The target was a DUF3077 domain-containing protein from Pseudomonas, and the sequence modelled may be one domain of it.

Target sequence: MKKIVPDPPRVLSYLTLSSDLSPEDASTEAEALMICLHQILDLYFDSSDQDKRQTLINTSLYLSQLLQPLTRHAAGAQP

Starting binder, a minibinder of 85 residues: SLMRELLKALIAQIKQIITEMIEQGDPKLAKLLFLLIKILKIVLEAYKEVEKAEGEEEITEEAKETEEFIKEAEKKAEELEKKAQ

This is the structural model for those sequences.
Amino acid sequence: MKKIVPDPPRVLSYLTLSSDLSPEDASTEAEALMICLHQILDLYFDSSDQDKRQTLINTSLYLSQLLQPLTRHAAGAQP
Amino acid sequence: SLMRELLKALIAQIKQIITEMIEQGDPKLAKLLFLLIKILKIVLEAYKEVEKAEGEEEITEEAKETEEFIKEAEKKAEELEKKAQ
């Protein structure tokens, strides 16, 4: 019997951007996401609760995975 | 610590995206590139704070490498911004 270790799920492996999304709209969404990340980091520095701080960085890491598809689309590097 | 590992991973992810944006070299994205570099600076501040809290007295190799990365990324972003004008 063989053990199969499943790969962890990746945001990019099950999400694709709409083919109708323009490069300009992708750029706007990337900027909005960067503003959200900045706000999350502001909350991190304002908090003294280590559990909340850890949650905020986990959230930032997850959301940052969305930046790469958006910046690629904004540059016109998507199919 | 878990926090240190998470911040390291976040730094690595942002550096990868910045590197790709610089390689693409699209002058229209210079503003986005500057915004992302600003985010990396803030994450680096958090990373340094955690290292100090864990007893590190000197700047670690990773923090130092990230500072140098930021300086080079800013130069490239400025070059890209000039092309957008």

Structures and outcomes alike were computed: a model predicted binding from the interfaces it built, and nothing here was measured.

The first variant carried p.Leu32Arg. Leu32 sat in the binder's second helix, where it packed against Ser27, Ala30, Glu31 and Met34 of the target. The variant ranked worse than the starting design, which stayed the working design. No reliable placement came out for Arg32, so its contacts could not be read. A likely reason is that a long, charged side chain was a poor replacement for a greasy one beside Ala30 and Met34, even with the acidic Glu31 close by.

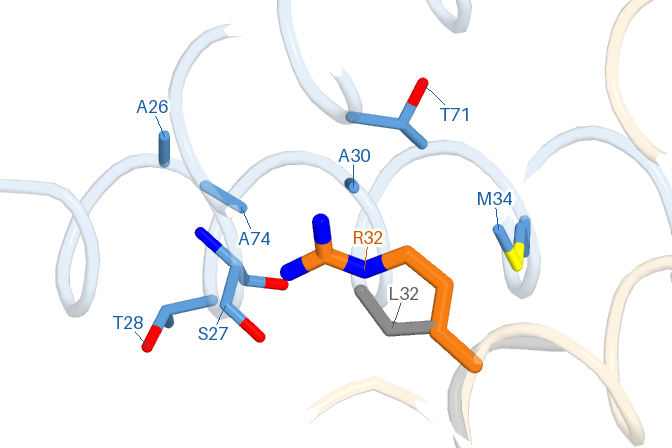
Close-up of p.Leu32Arg laid onto the earlier design's pose, with the old side chain in gray, the new one in orange and target residues including Ser27, Ala30 and Met34 in blue. These views use one predicted model apiece and draw its polar contacts as dashes; the description keeps to bonds found in a majority of the models.

The next variant tested p.Leu7Ser in the binder's first helix. Leu7 had packed against the target's Ile57, one hydrophobic side chain against another. The modelled interaction got weaker, and the working design was kept. The model gave no dependable position for Ser7. Serine is small and polar, so it probably could not replace the greasy contact with Ile57.

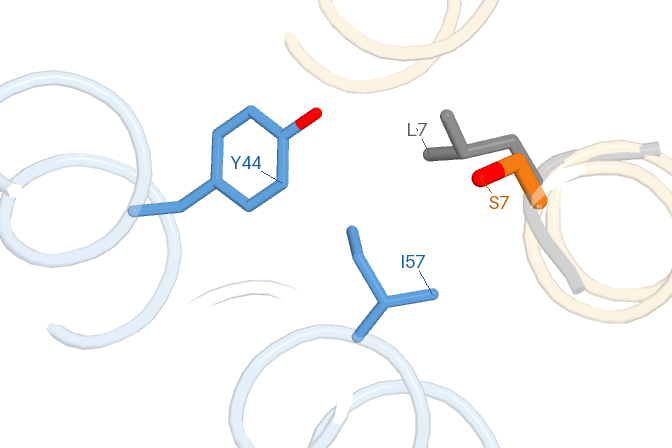
Close-up of p.Leu7Ser, with target residues Tyr44 and Ile57.

The same kind of swap was then made in the second helix, as p.Leu35Ser. Leu35 had packed against Glu31 and Met34 of the target. The predicted effect was close to neutral, and the mutation was not carried forward. Ser35 only grazed Met34, and the binder's Leu32 lost its contact with Ser27. Meanwhile the binder's Gln13, unchanged in sequence, gained hydrogen bonds to Ser64, both to its side chain and to its backbone. Those gains may have offset the lost packing.

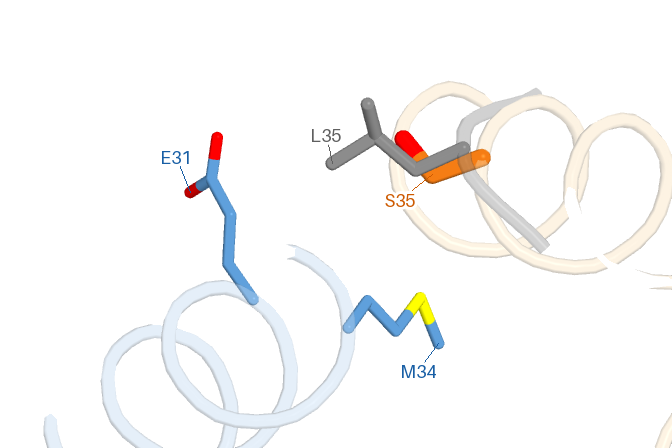
Close-up of p.Leu35Ser, with target residues Glu31 and Met34.

p.Leu36Ile changed only the shape of a hydrophobic side chain. Leu36, also in the second helix, had packed against the target's Met34. This variant ranked worse, and the working design stood. Ile36 had no trustworthy pose. Since greasiness was nearly unchanged, the difference probably lay in shape: isoleucine branches closer to the helix than leucine does.

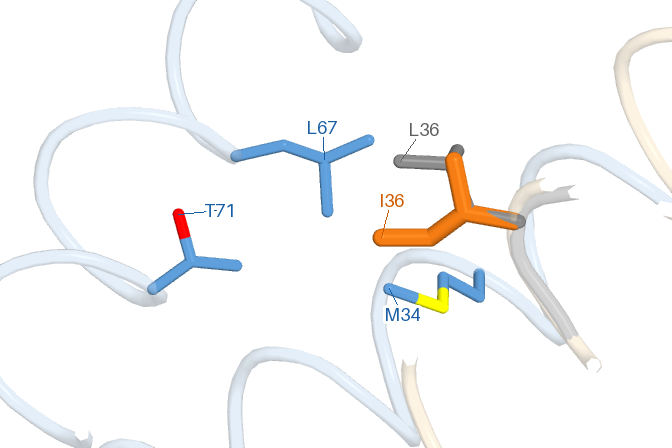
Close-up of p.Leu36Ile laid onto the earlier design's pose, with target residues Met34, Leu67 and Thr71.

A double variant, p.Gln13Thr + p.Ile39Val, touched both helices. Gln13, in the first, made only light contact with the target's Leu61, Ser64 and Gln65, while Ile39, in the second, packed against Leu37. Together the mutations were expected to make a weaker binder, and neither was kept. Neither new side chain was placed with confidence. Both were smaller than the originals, so lost contact is a plausible cause, but the pair could not show which change mattered.

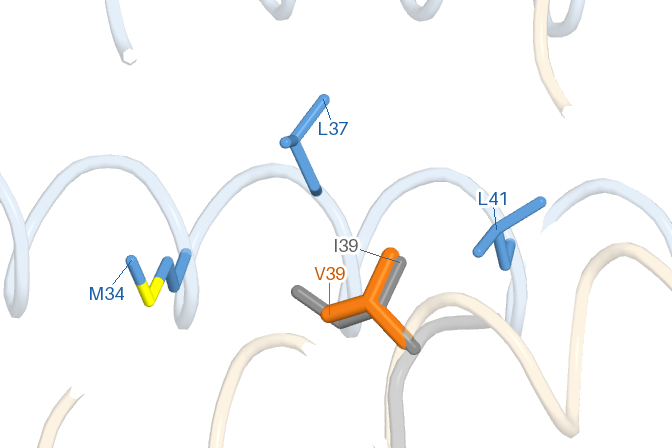
Close-up of p.Ile39Val, with target residues Met34, Leu37 and Leu41.

p.Val43Ile enlarged a hydrophobic residue in the second helix. Val43 had packed against the target's Leu41. The variant ranked better and became the working design. Ile43 held the same contact with Leu41, and its extra carbon probably filled the space there more fully. Elsewhere, the binder's Gln24 came to rest against Ala75, while Leu32 lost its contact with Ala30.

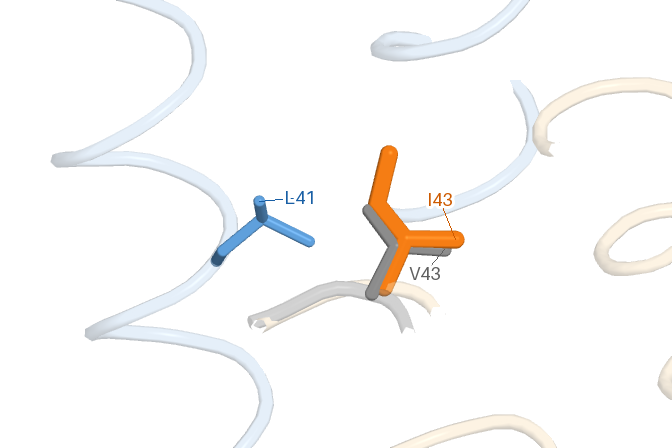
Close-up of p.Val43Ile, with target residue Leu41.

With Ile43 in place, position 32 was tested again, by p.Leu32Met. Leu32 now packed against Ser27, Glu31 and Met34 of the target. The predicted effect was strongly negative, so leucine stayed. Met32 had no settled pose. Methionine is also hydrophobic, but longer and more flexible, and it may have fitted this spot less well.

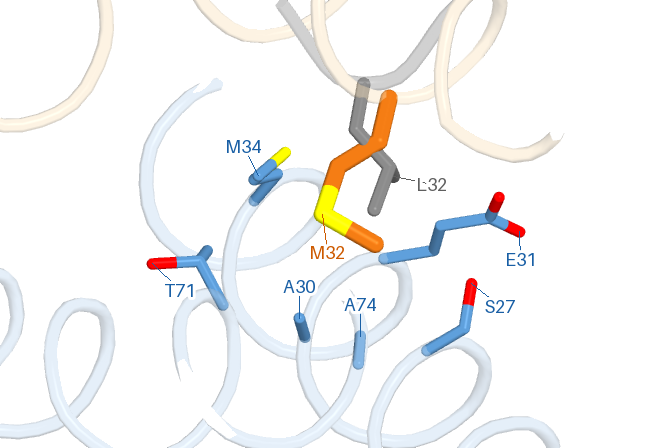
Close-up of p.Leu32Met, with target residues including Ser27, Glu31 and Met34.

Two neighbors in the first helix were trimmed in p.Ala9Ser + p.Leu10Ala. Ala9 had packed against the target's Leu61, and Leu10 against Ser60 and Leu61. The modelled interaction became much weaker, and the working design was unchanged. Neither replacement could be placed reliably. The pair removed greasy surface facing Leu61, which probably hurt, although the two contributions could not be separated.

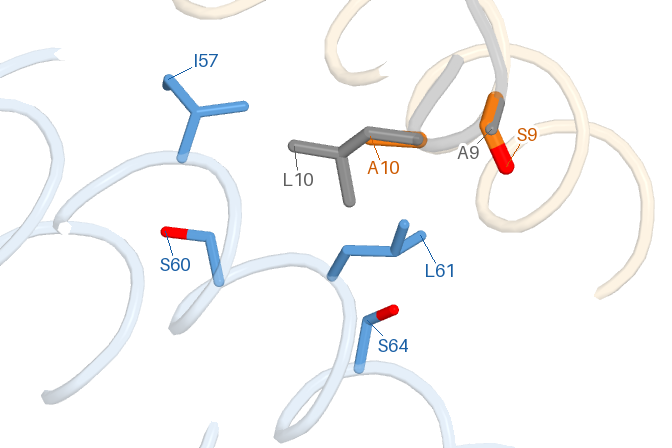
Close-up of p.Ala9Ser + p.Leu10Ala laid onto the earlier design's pose, with target residues Ile57, Ser60, Leu61 and Ser64.

p.Gln24Glu + p.Leu32Met combined a new charge near the end of the first helix with methionine at position 32. Gln24 had packed against the target's Ala75, and Leu32 against Ser27, Glu31 and Met34. This variant ranked far worse and was dropped. Both new side chains lacked a believable pose. Methionine alone had already brought a large predicted loss, so the result said little about Glu24.

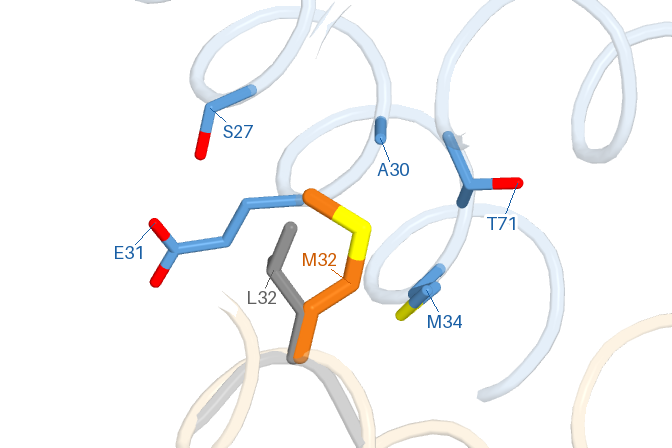
Close-up of p.Leu32Met laid onto the earlier design's pose, with target residues including Ser27, Glu31 and Met34.

Another pair in the first helix was p.Ala9Leu + p.Ile14Thr. Ala9 packed against the target's Leu61, while Ile14 lightly touched Ser64 and Leu67. The variant was expected to be a weaker binder, and the working design remained. Leu9 still packed against Leu61, but Thr14 had no lasting contact with the target. The more polar threonine may have given up a small greasy contact; whether the larger Leu9 also did harm was left open.

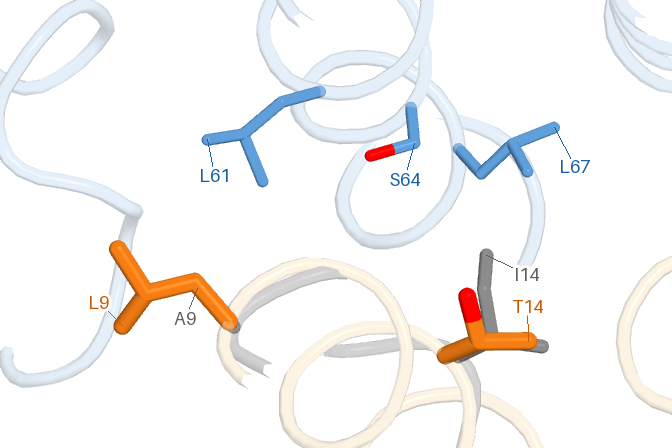
Close-up of p.Ala9Leu + p.Ile14Thr, with target residues Leu61, Ser64 and Leu67.

In the loop between the helices, p.Leu29Met replaced a residue that packed against the target's Ala74 and Ala75. The variant ranked worse, and Leu29 was retained. Yet Met29 kept both alanines and added Thr71, and Gln13 gained a hydrogen bond to Ser64. The contacts therefore did not explain the loss; methionine's greater flexibility is one possible cost.

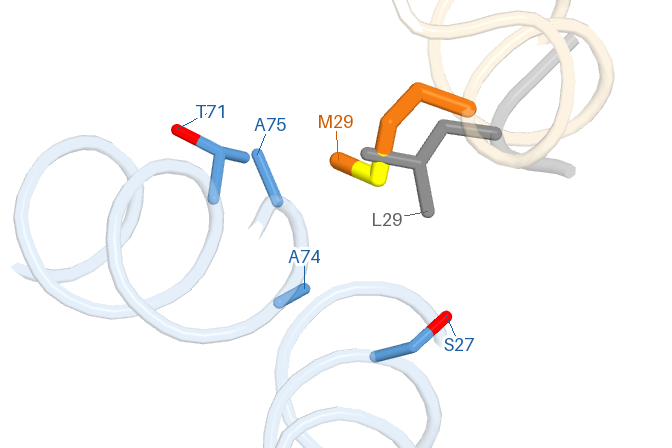
Close-up of p.Leu29Met, with target residues Ser27, Thr71, Ala74 and Ala75.

p.Leu32Ile kept position 32 hydrophobic and the same size. Leu32 was still packed against Ser27, Glu31 and Met34 of the target. The predicted effect was negative, and leucine was kept once more. Ile32 held Ser27 and Met34 but not Glu31, and Gln24 came away from Ala75. The change in branching probably made the fit poorer.

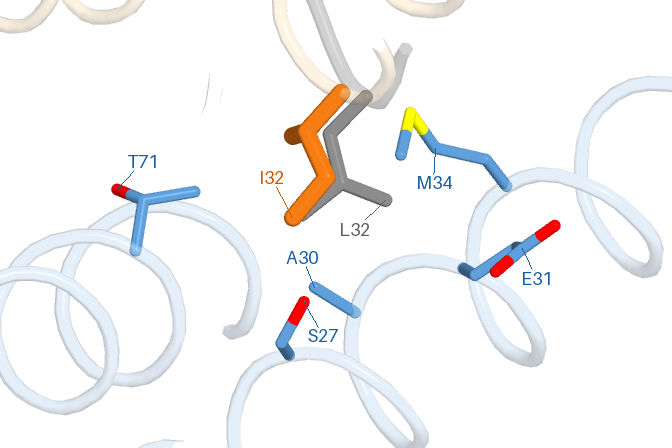
Close-up of p.Leu32Ile, with target residues including Ser27, Glu31 and Met34.

p.Gln13Glu put a negative charge where neutral Gln13 had brushed the target's Ser64 and Gln65. The modelled interaction got weaker, and the mutation was not adopted. Glu13 made similarly light contacts, reaching Leu61 as well, while Gln24 lost Ala75. The added charge, with no basic partner among those contacts, may have been the cost.

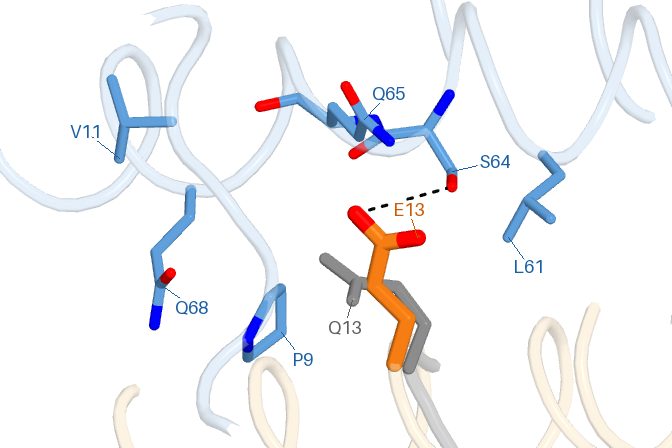
Close-up of p.Gln13Glu, with target residues including Leu61, Ser64 and Gln65.

Next came p.Leu7Ile + p.Gln13Asn, both in the first helix. Leu7 packed against the target's Ile57, and Gln13 lightly touched Ser64 and Gln65. This variant ranked far better and became the working design. Ile7 kept the contact with Ile57, and Asn13 formed a hydrogen bond to Ser64. That bond was the clearest gain, though the pair alone could not divide the credit. Two contacts were lost elsewhere: Glu20 with Arg72, and Leu35 with Glu31.

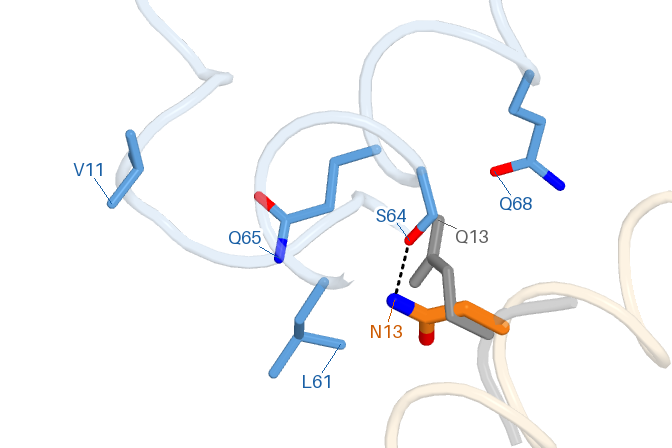
Close-up of p.Gln13Asn, with target residues including Leu61, Ser64 and Gln65.

p.Ala9Glu placed an acidic side chain at position 9, where the small Ala9 packed against the target's Leu61. The variant was expected to be a much weaker binder, and alanine stayed. Glu9 still packed against Leu61, and Glu20 regained its packing on Arg72. A charge held against a greasy leucine probably outweighed both.

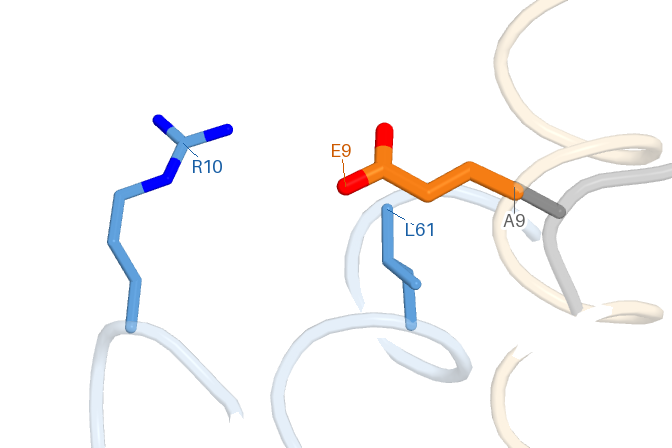
Close-up of p.Ala9Glu, with target residues Arg10 and Leu61.

p.Leu32Phe brought a bulky aromatic ring to position 32, where Leu32 now packed against Glu31 and Met34 of the target. The predicted effect was strongly negative, and the working design did not change. Phe32 actually touched more residues: Ser27, Met34, Thr71 and Ala74. However, Leu29 lost its own contact with Ala74, so the ring may have been too large for its surroundings.

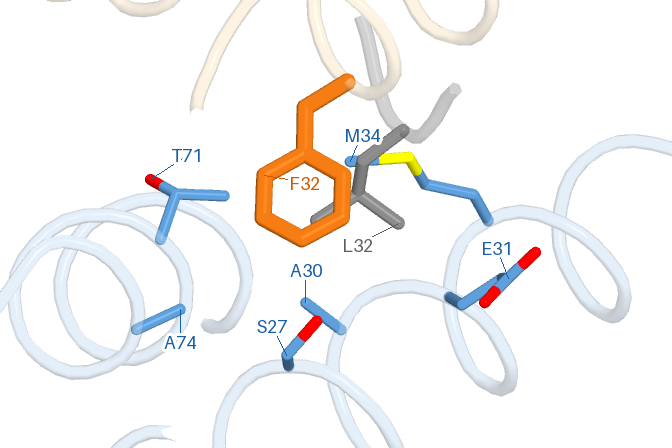
Close-up of p.Leu32Phe, with target residues including Ser27, Glu31, Met34, Thr71 and Ala74.

p.Lys28His changed a loop residue at the edge of the interface, where Lys28 barely reached the target's Pro79. The variant ranked far worse, and lysine was kept. His28 had no lasting contact with the target. Losing so slight a touch did not account for so large a drop, and the reason remained unclear.

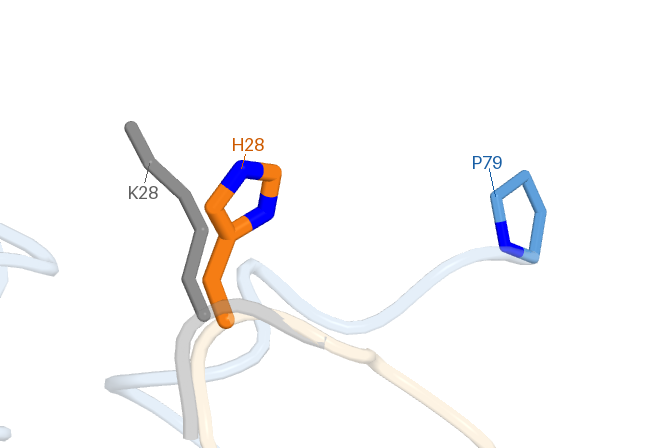
Close-up of p.Lys28His, with target residue Pro79.

p.Gln16Glu added a negative charge to the first helix, where Gln16 had lightly touched the target's Gln68. The modelled interaction got stronger, and the variant became the working design. Glu16 made the same slight contact. Glu20 again packed against Arg72, while Gln24 lost Ala75. These small shifts did not clearly explain the gain.

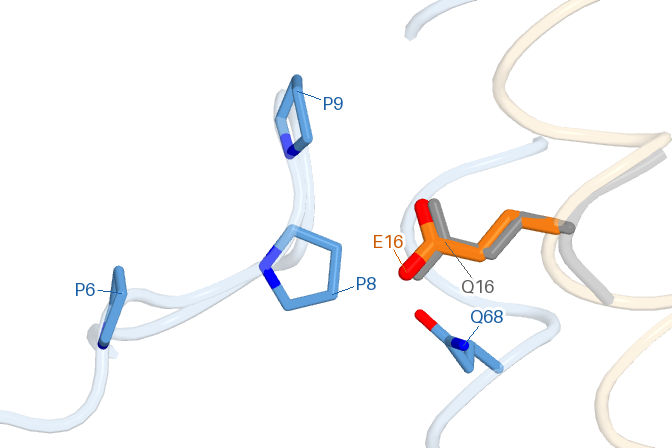
Close-up of p.Gln16Glu, with target residues Pro6, Pro8, Pro9 and Gln68.

The last variant, p.Asn13Gln, restored the original residue at position 13, where Asn13 had a hydrogen bond to the target's Ser64. It ranked far worse, so asparagine stayed. Gln13 only skimmed Leu61, Ser64 and Gln65, without the bond. Because nothing else was changed, this comparison tied a large predicted benefit to Asn13 itself. The shorter amide probably suited Ser64 better.

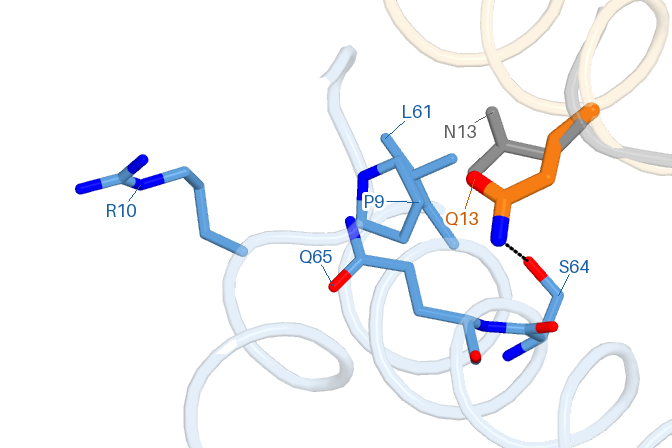
Close-up of p.Asn13Gln, with target residues including Leu61, Ser64 and Gln65.

The best design overall was therefore the one carrying p.Leu7Ile + p.Gln13Asn + p.Gln16Glu + p.Val43Ile, which ranked far better than the start.

Final binder sequence: SLMRELIKALIANIKEIITEMIEQGDPKLAKLLFLLIKILKIILEAYKEVEKAEGEEEITEEAKETEEFIKEAEKKAEELEKKAQ

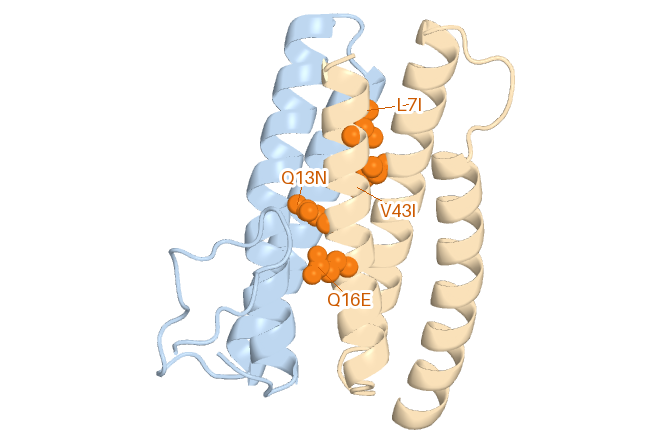
The whole final complex, with the target in pale blue, the binder in pale orange and the side chains that differ from the start as orange spheres.

Overall, the predictions favored a binder that laid two helices against this target with a mostly greasy face. Position 32 was the most demanding: leucine, against Ser27, Glu31 and Met34, outranked arginine, methionine, isoleucine and phenylalanine. Leucine was also preferred at 36, against Met34, and at 29, against Ala74 and Ala75. Position 43 favored isoleucine over valine against Leu41. Position 7 needed a hydrophobic residue facing Ile57; serine was worse there, while isoleucine's own share of the gain was never isolated.

Position 9 favored a small, uncharged alanine against Leu61. Glutamate was much worse there; serine and leucine also fell short, but only alongside other mutations. Position 13 called for a short amide that could bond to Ser64, and asparagine clearly outranked glutamine. Glutamate at 16 helped for reasons the contacts left open, and Lys28 was best left alone. Position 35 was more forgiving, at least in the starting design. Around these, Glu20 paired with Arg72, Lys31 with Glu31 and Glu49 with Arg53, salt bridges that were never tested by mutation.

The predictions advised against polar or charged replacements in the greasy contacts, and against assuming that one hydrophobic residue could stand in for another. More contacts did not guarantee a better rank, as Met29 and Phe32 both showed.